Biochemist: The target is a YjbQ family protein from Spirochaetota: MTKISINTLKNENIIDITDKVNEEIAKNKMTEGEIFLYLPHTTCALVVTEKTDSAYKYDFLKASKEMVKNYAFKHVGGNGEAHFKAAVFGTSRNLIVSNGKLLLGEWQGIFLVEFDGPRNREIMIKFRA

The starting binder is an antibody Fv: VH: DVQLKQSGPGLVQPSQSLSITCTVSGFSLTDDAVHWVRQSPGKGLEWLGVILSNGFTAYNAAFISRLTISKDNSKSQVFFKMNSLQANDTGIYYCGRDYSFDPISYWGQGTSVTVSS VL: DIQMTQTTSSLSASLGDRVTISCRASQDIDDELNWYQQKPDGTVKLLIYYSKLLESGVPSRFSGSGSGTDYSLTISNLEQEDIATYFCQQSYTDEQTFGGGTKLEIK

Structure prediction before any mutation:
Amino acid sequence: MTKISINTLKNENIIDITDKVNEEIAKNKMTEGEIFLYLPHTTCALVVTEKTDSAYKYDFLKASKEMVKNYAFKHVGGNGEAHFKAAVFGTSRNLIVSNGKLLLGEWQGIFLVEFDGPRNREIMIKFRA
Amino acid sequence: DVQLKQSGPGLVQPSQSLSITCTVSGFSLTDDAVHWVRQSPGKGLEWLGVILSNGFTAYNAAFISRLTISKDNSKSQVFFKMNSLQANDTGIYYCGRDYSFDPISYWGQGTSVTVSS
Amino acid sequence: DIQMTQTTSSLSASLGDRVTISCRASQDIDDELNWYQQKPDGTVKLLIYYSKLLESGVPSRFSGSGSGTDYSLTISNLEQEDIATYFCQQSYTDEQTFGGGTKLEIK
């Protein structure tokens, strides 16, 4: 099991990690199989979504704020909305490796979504041939 | 119409505190963030800090020991307080609205601050 | 800290000209680059965000380009109202930084 470390640099962001994941697949020398990605964190998420329109990152993050804006979170730490969004979007993905890289559709990328940064985020990777 | 209107003193003595109030209209402080930026003759524009819609604050590391940003959502006011001013803190101080993810879409008119001995 | 460099501090051009203003980051900022216009009276407005997205209400004669560390603002068909100082800014980190500005004057 390996890991990717990313220093997120803003309170909220959506970061394309596709190339970083493919680099780890290449280092593991996996050509075919499955890969499990896991965030041991409660305030960031993993999503597979549209990668080709740069304006979509702003739509994604804005829509995520709108989803929760009418609820007053009682969480003592003050970041209850970040915990909730991370749970809704999910902290793990199971993906296919084919021809030595992630099997993704033409429009897809895999993204780390930060809801409570800046932070060091670790993405755990387990390979299953 | 989105507007940010600033008030505060223009002349400050060395080692005193600067307080600026940014009163906003055309948007809610529960929806959008407010940034603070200053412009000085020697350093140009410097980002000082932000207060987000949920009240989270972040500060420029060089200012974090003497800068506090706070707000009152019901009064549509953001408060900027910086302690221990010196001559090199002379400049124009702006508040600005963060519409979405860090572009400062609307700016206040600026508060000219002179620190004199 | 990410340094933003605008090597041209002032620029003179004629009405109708096409003008390009350059901005360089000290590291890759992944297109998180914004452009602002400051008029002589001190008013500031956003022109371009995410290196090339035009802010609502900004004339289409303004455009942004670049990637990685090198970015540009282009003004086509220069008009009198474009007399201003233009600043780039990185928003790749919460601790944002600005370029030194490029003052545009009309001959």

Where is the site?

Structural biologist: It spans the target's Leu9 to Asn13, mostly loop, and a lysine-rich helical face from Ser54 to Glu66, with Lys69 and Glu81 among the neighbors. All structures and binding effects here are computed, and none has been measured. HC and LC denote the binder's heavy and light chains, each numbered sequentially.

Biochemist: Does LC p.Leu53Glu leave the target bound more firmly than the starting design does?

Structural biologist: No, less firmly, by prediction. It puts a charge in place of a hydrophobic CDR-L2 side chain, but neither design has a reliable pose, so contacts can't explain the loss.

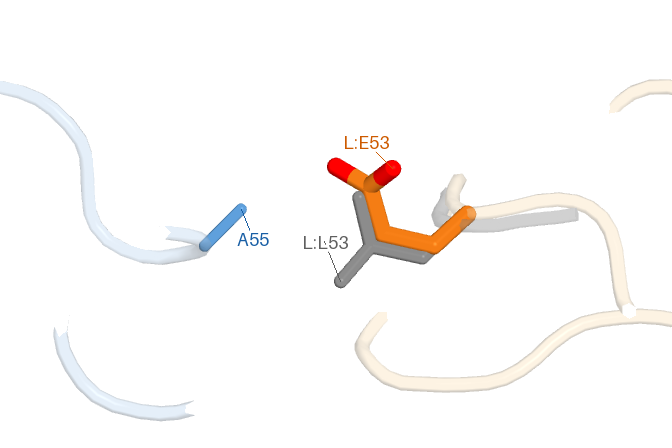
LC p.Leu53Glu near target Ala55, with the old binder laid onto the new pose, the old side chain gray, the new one orange and the target blue. Dashes in these pictures mark polar contacts in a single prediction; the description keeps to bonds found in a majority of the models.

Biochemist: What's the effect of LC p.Thr93Glu with p.Asp94Lys?

Structural biologist: Negative, as modeled. CDR-L3 gains an acid at one position and reverses charge at the next. The binder's placement remains uncertain, as does the cause.

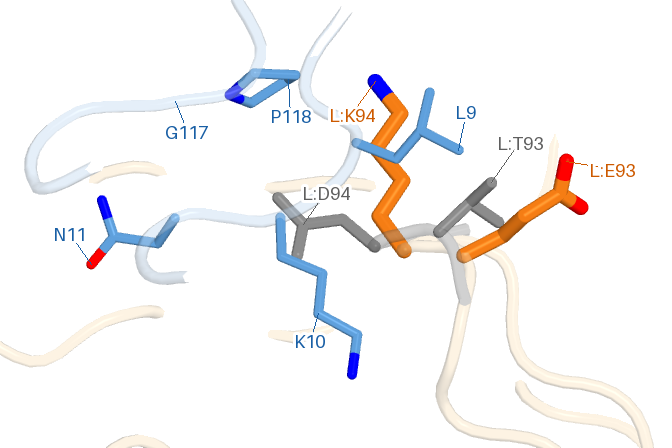
LC p.Thr93Glu and p.Asp94Lys with target Leu9, Lys10 and Asn11.

Biochemist: Suppose we introduce HC p.Ser100Trp with LC p.Tyr50Arg, p.Lys52Phe and p.Thr93Trp. What happens to binding?

Structural biologist: Predicted binding decreases. New aromatic side chains in CDR-H3, L2 and L3 produce no dependable pose to interpret. The starting design remains the parent.

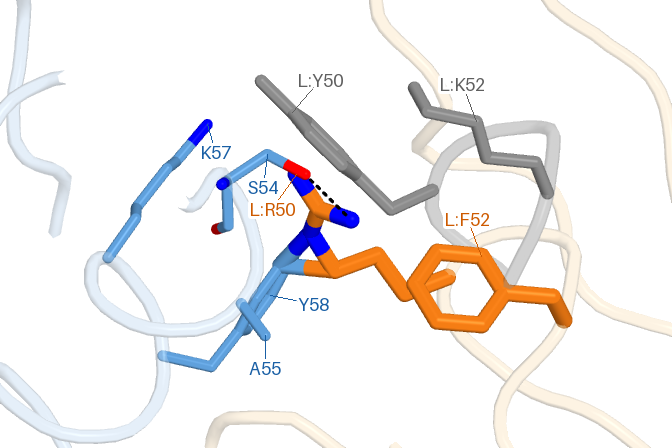
LC p.Tyr50Arg and p.Lys52Phe with target Ser54, Ala55, Lys57 and Tyr58.

Biochemist: How does LC p.Asp31His change affinity?

Structural biologist: It probably raises it, the prediction says, and this becomes the parent. The complex now has a credible pose, although His31, in CDR-L1, makes no consistent target contact. Removing a charge from an acidic stretch may help indirectly.

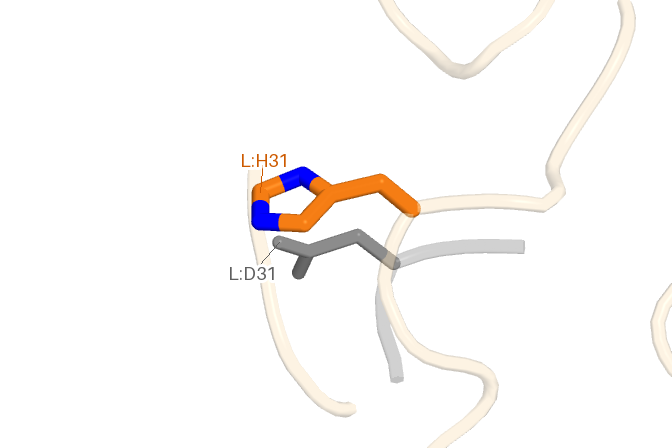
LC p.Asp31His, with no target residue close enough to draw.

Biochemist: Is the target held more firmly after HC p.Ser100Phe with LC p.Tyr50His, p.Tyr92Arg and p.Thr93Pro?

Structural biologist: No, less firmly in the model. In the parent, LC Tyr50 rests against target Ser54 and Tyr58, LC Tyr92 and Thr93 against Leu9, and HC Ser100 grazes Lys65. The pose becomes uncertain, perhaps because that packing is disturbed.

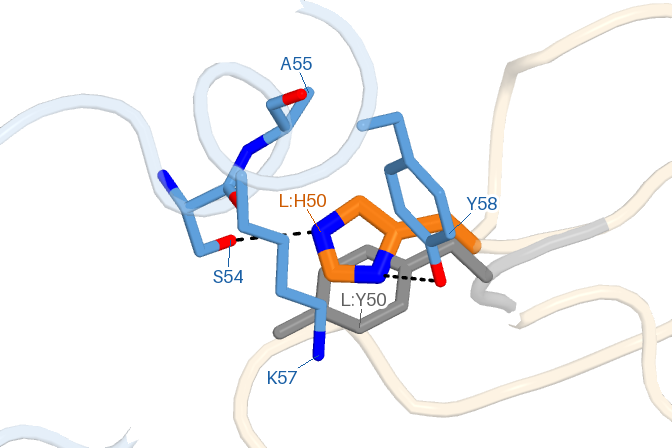
LC p.Tyr50His with target Ser54, Lys57 and Tyr58.

Biochemist: What's the effect of HC p.Asn54Gln and p.Tyr99Arg with LC p.Tyr50Phe and p.Tyr92Asn?

Structural biologist: Strongly negative, as computed, with no reliable pose. The parent's HC Tyr99 lies against target Lys62, where arginine could be repelled. But the LC tyrosines meeting Tyr58 and Leu9 change too, as does HC Asn54 near Glu81, so blame can't be assigned.

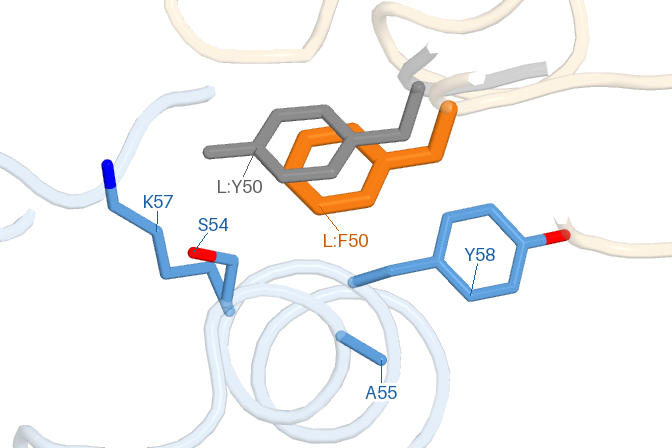
LC p.Tyr50Phe with target Ser54, Lys57 and Tyr58.

Biochemist: What happens with HC p.Ser100Glu and p.Phe101Tyr plus LC p.Glu32Ile and p.Thr93Ile?

Structural biologist: Predicted binding decreases sharply, and the placement becomes doubtful. Both HC residues only skim the target in the parent, whereas LC Glu32 forms salt bridges with target Lys10 and Lys57. Isoleucine can't, which is a plausible cause, though not an isolated one.

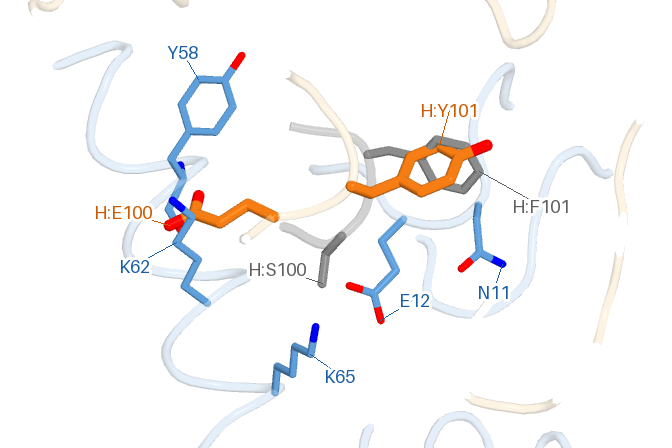
HC p.Ser100Glu and p.Phe101Tyr, laid onto the parent's pose, with target Glu12, Tyr58, Lys62 and Lys65.

Biochemist: How does HC p.Leu52His change affinity?

Structural biologist: It's expected to raise it, and the mutation is kept. Both side chains sit against target Asn11 from CDR-H2. A polar ring may suit that amide better than leucine does, but no new contact confirms it.

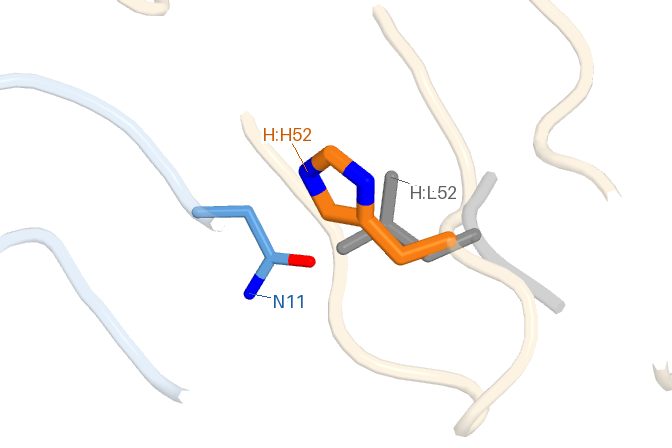
HC p.Leu52His beside target Asn11.

Biochemist: Do LC p.Ser91Ala and p.Tyr92Ile give a firmer hold than the parent's?

Structural biologist: Yes, a firmer predicted hold, and both carry forward. In CDR-L3, position 91 keeps its backbone hydrogen bond to target Lys10, and 92 still meets Leu9. LC Glu32 gains a hydrogen bond to target Asn13, and LC Tyr50 reaches Lys57. Smaller side chains may let the LC settle better. That apparently outweighs HC Asp31 approaching the like-charged target Glu66, and some lost packing at Leu9, Asn11 and Lys69.

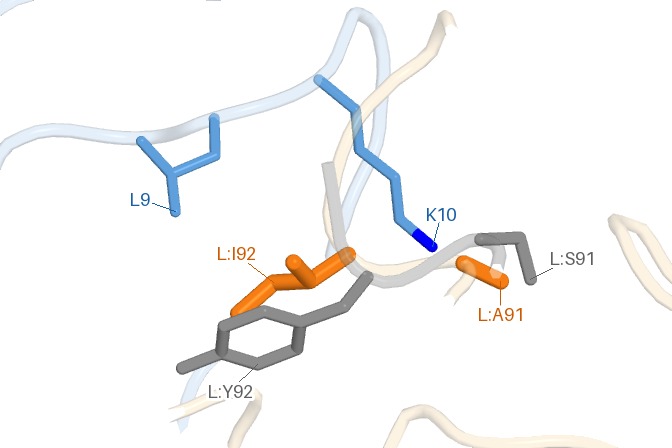
LC p.Ser91Ala and p.Tyr92Ile with target Leu9 and Lys10.

Biochemist: And the effect of LC p.Ile92Leu?

Structural biologist: Negative, by prediction. Leucine still contacts target Leu9, and LC Thr93 and Asp94 even gain contacts there, but LC Glu32 loses its bond to Asn13. Isoleucine's branching near the backbone may position the loops better.

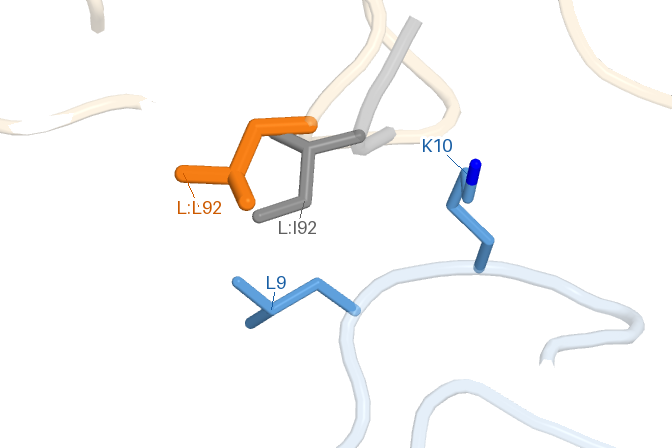
LC p.Ile92Leu with target Leu9 and Lys10.

Biochemist: Suppose we add HC p.Thr30Ile, p.Asp32Glu and p.Phe101Arg with LC p.Asp94Gly. What happens?

Structural biologist: Modeled binding falls steeply, leaving no trustworthy pose. In the parent, HC Asp32 pairs with target Lys62, HC Phe101 lies against Glu12, Leu61 and Lys65, and LC Asp94 hydrogen-bonds to Asn11's backbone. Arginine among lysines, a longer acid or the side chain lost to glycine could each hurt.

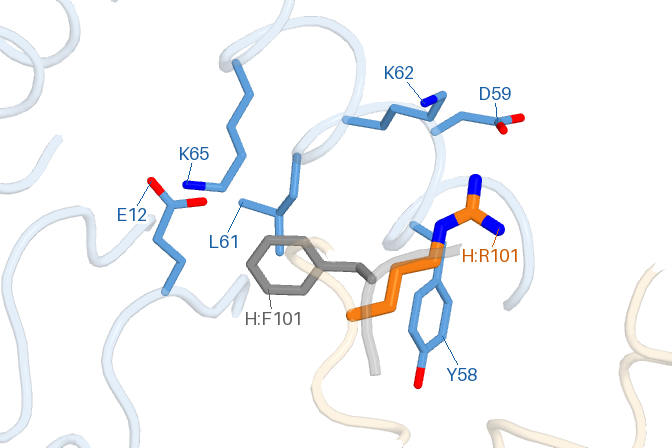
HC p.Phe101Arg with target Glu12, Tyr58, Leu61, Lys62 and Lys65.

Biochemist: How does LC p.Thr93Asn alone change affinity?

Structural biologist: It's predicted to lower it greatly. Threonine only brushes target Leu9 and Lys10, while asparagine settles against Leu9. Yet HC Asp31 loses its salt bridge to target Lys69, and LC Glu32 its bond to Asn13. I infer a shift that costs more than it recovers through added packing and relief from Glu66.

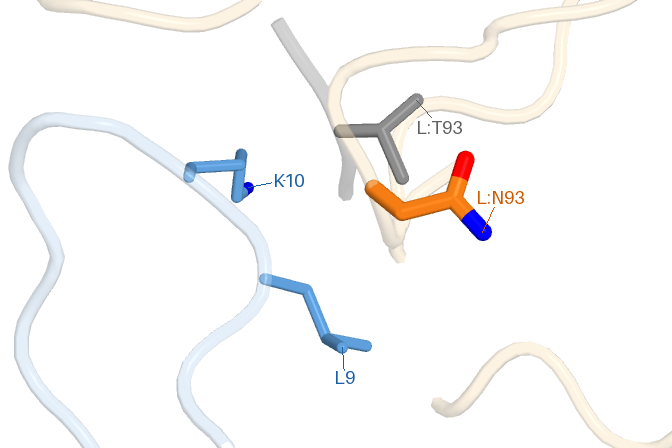
LC p.Thr93Asn with target Leu9 and Lys10.

Biochemist: Do HC p.Ala33Asp, p.His52Gln, p.Phe56Ile and p.Phe101Val leave the target bound more firmly?

Structural biologist: Yes, more firmly, as modeled, giving a new parent. Val101 keeps target Leu61 and trades Glu12 and Lys65 for Tyr58. HC Ser100 gains a hydrogen bond to Tyr58's backbone, and HC Asn54 one to Glu81. Asp33 has no lasting contact, and Gln52 and Ile56 only glancing ones. Valine may let CDR-H3 approach the helix, but the credit belongs to the set.

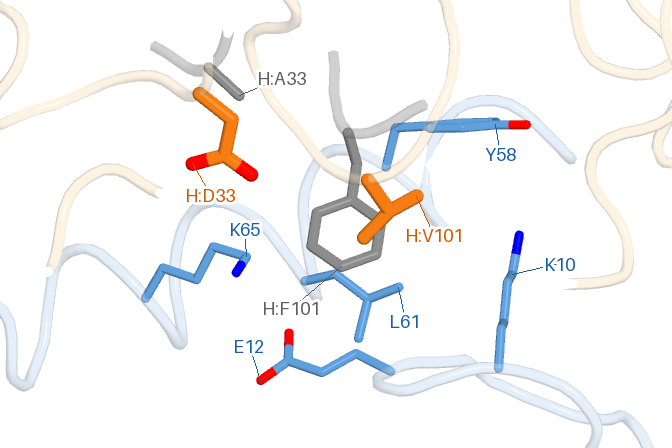
HC p.Phe101Val and p.Ala33Asp with target Glu12, Tyr58, Leu61 and Lys65.

Biochemist: What's the effect of HC p.Asp102Arg with LC p.Glu32Asp, p.Leu53Phe and p.Asp94Leu?

Structural biologist: Strongly negative, by prediction, and the pose is no longer clear. The parent's HC Asp102, LC Glu32 and LC Asp94 all meet target Lys10, so reversing, shortening and removing those acids probably spoils its surroundings. Phenylalanine might also crowd target Ser54 and Ala55, where LC Leu53 sits.

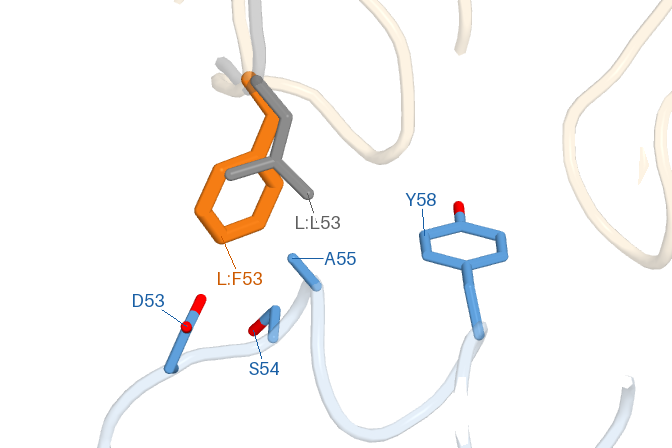
LC p.Leu53Phe with target Asp53, Ser54, Ala55 and Tyr58.

Biochemist: What happens to binding with HC p.Val101Ile and LC p.Ile92Tyr?

Structural biologist: Computed binding decreases sharply. HC Ile101 keeps target Leu61 but loses Tyr58. LC Tyr92 still meets Leu9, and LC Asp94 gains a backbone hydrogen bond there, while LC Glu32 again loses Asn13. Extra bulk at either position may displace the loops.

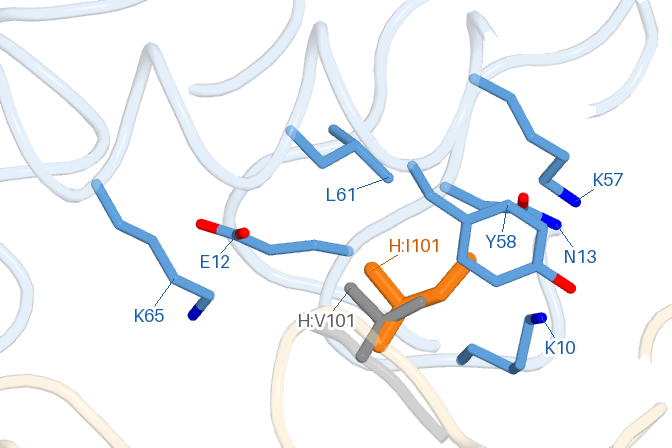
HC p.Val101Ile with target Asn13, Tyr58 and Leu61.

Biochemist: Which design comes out best?

Structural biologist: The one with HC p.Ala33Asp, p.Leu52Gln, p.Phe56Ile and p.Phe101Val, and LC p.Asp31His, p.Ser91Ala and p.Tyr92Ile. It has a confidently modeled interface and is predicted to bind far better than the start: VH: DVQLKQSGPGLVQPSQSLSITCTVSGFSLTDDDVHWVRQSPGKGLEWLGVIQSNGITAYNAAFISRLTISKDNSKSQVFFKMNSLQANDTGIYYCGRDYSVDPISYWGQGTSVTVSS VL: DIQMTQTTSSLSASLGDRVTISCRASQDIDHELNWYQQKPDGTVKLLIYYSKLLESGVPSRFSGSGSGTDYSLTISNLEQEDIATYFCQQAITDEQTFGGGTKLEIK

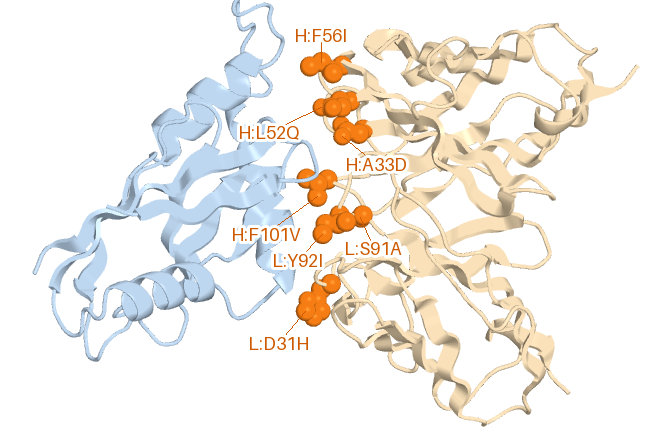
The whole final complex, with the target pale blue, the binder pale orange and side chains that differ from the start as orange spheres.

Biochemist: So what does this target want from a binder?

Structural biologist: The predictions favor acids facing its lysines: HC Asp102 at Lys10, LC Glu32 at Lys10 and Lys57, HC Asp32 at Lys62 and HC Asp31 at Lys69. They also favor enclosing target Tyr58 with LC Tyr49 and Tyr50 and the compact HC Ser100, Val101 and Pro103. Aliphatic side chains suit the nearby patches, with HC Val101 on Leu61, LC Leu53 on Ala55 and LC Ile92 on Leu9.

Hydrogen bonds complete the modeled fit, from HC Asn54 to target Glu81, LC Ala91's backbone to Lys10, LC Asp94 to Asn11's backbone and LC Glu32 to Asn13. Every design that loses the Asn13 bond fares worse, even with new contacts elsewhere.

The predictions argue against leucine at LC 92 and asparagine at LC 93. Less certainly, since those mutations come in groups, they also argue against adding arginine, removing the acids around target Lys10 or enlarging HC Val101.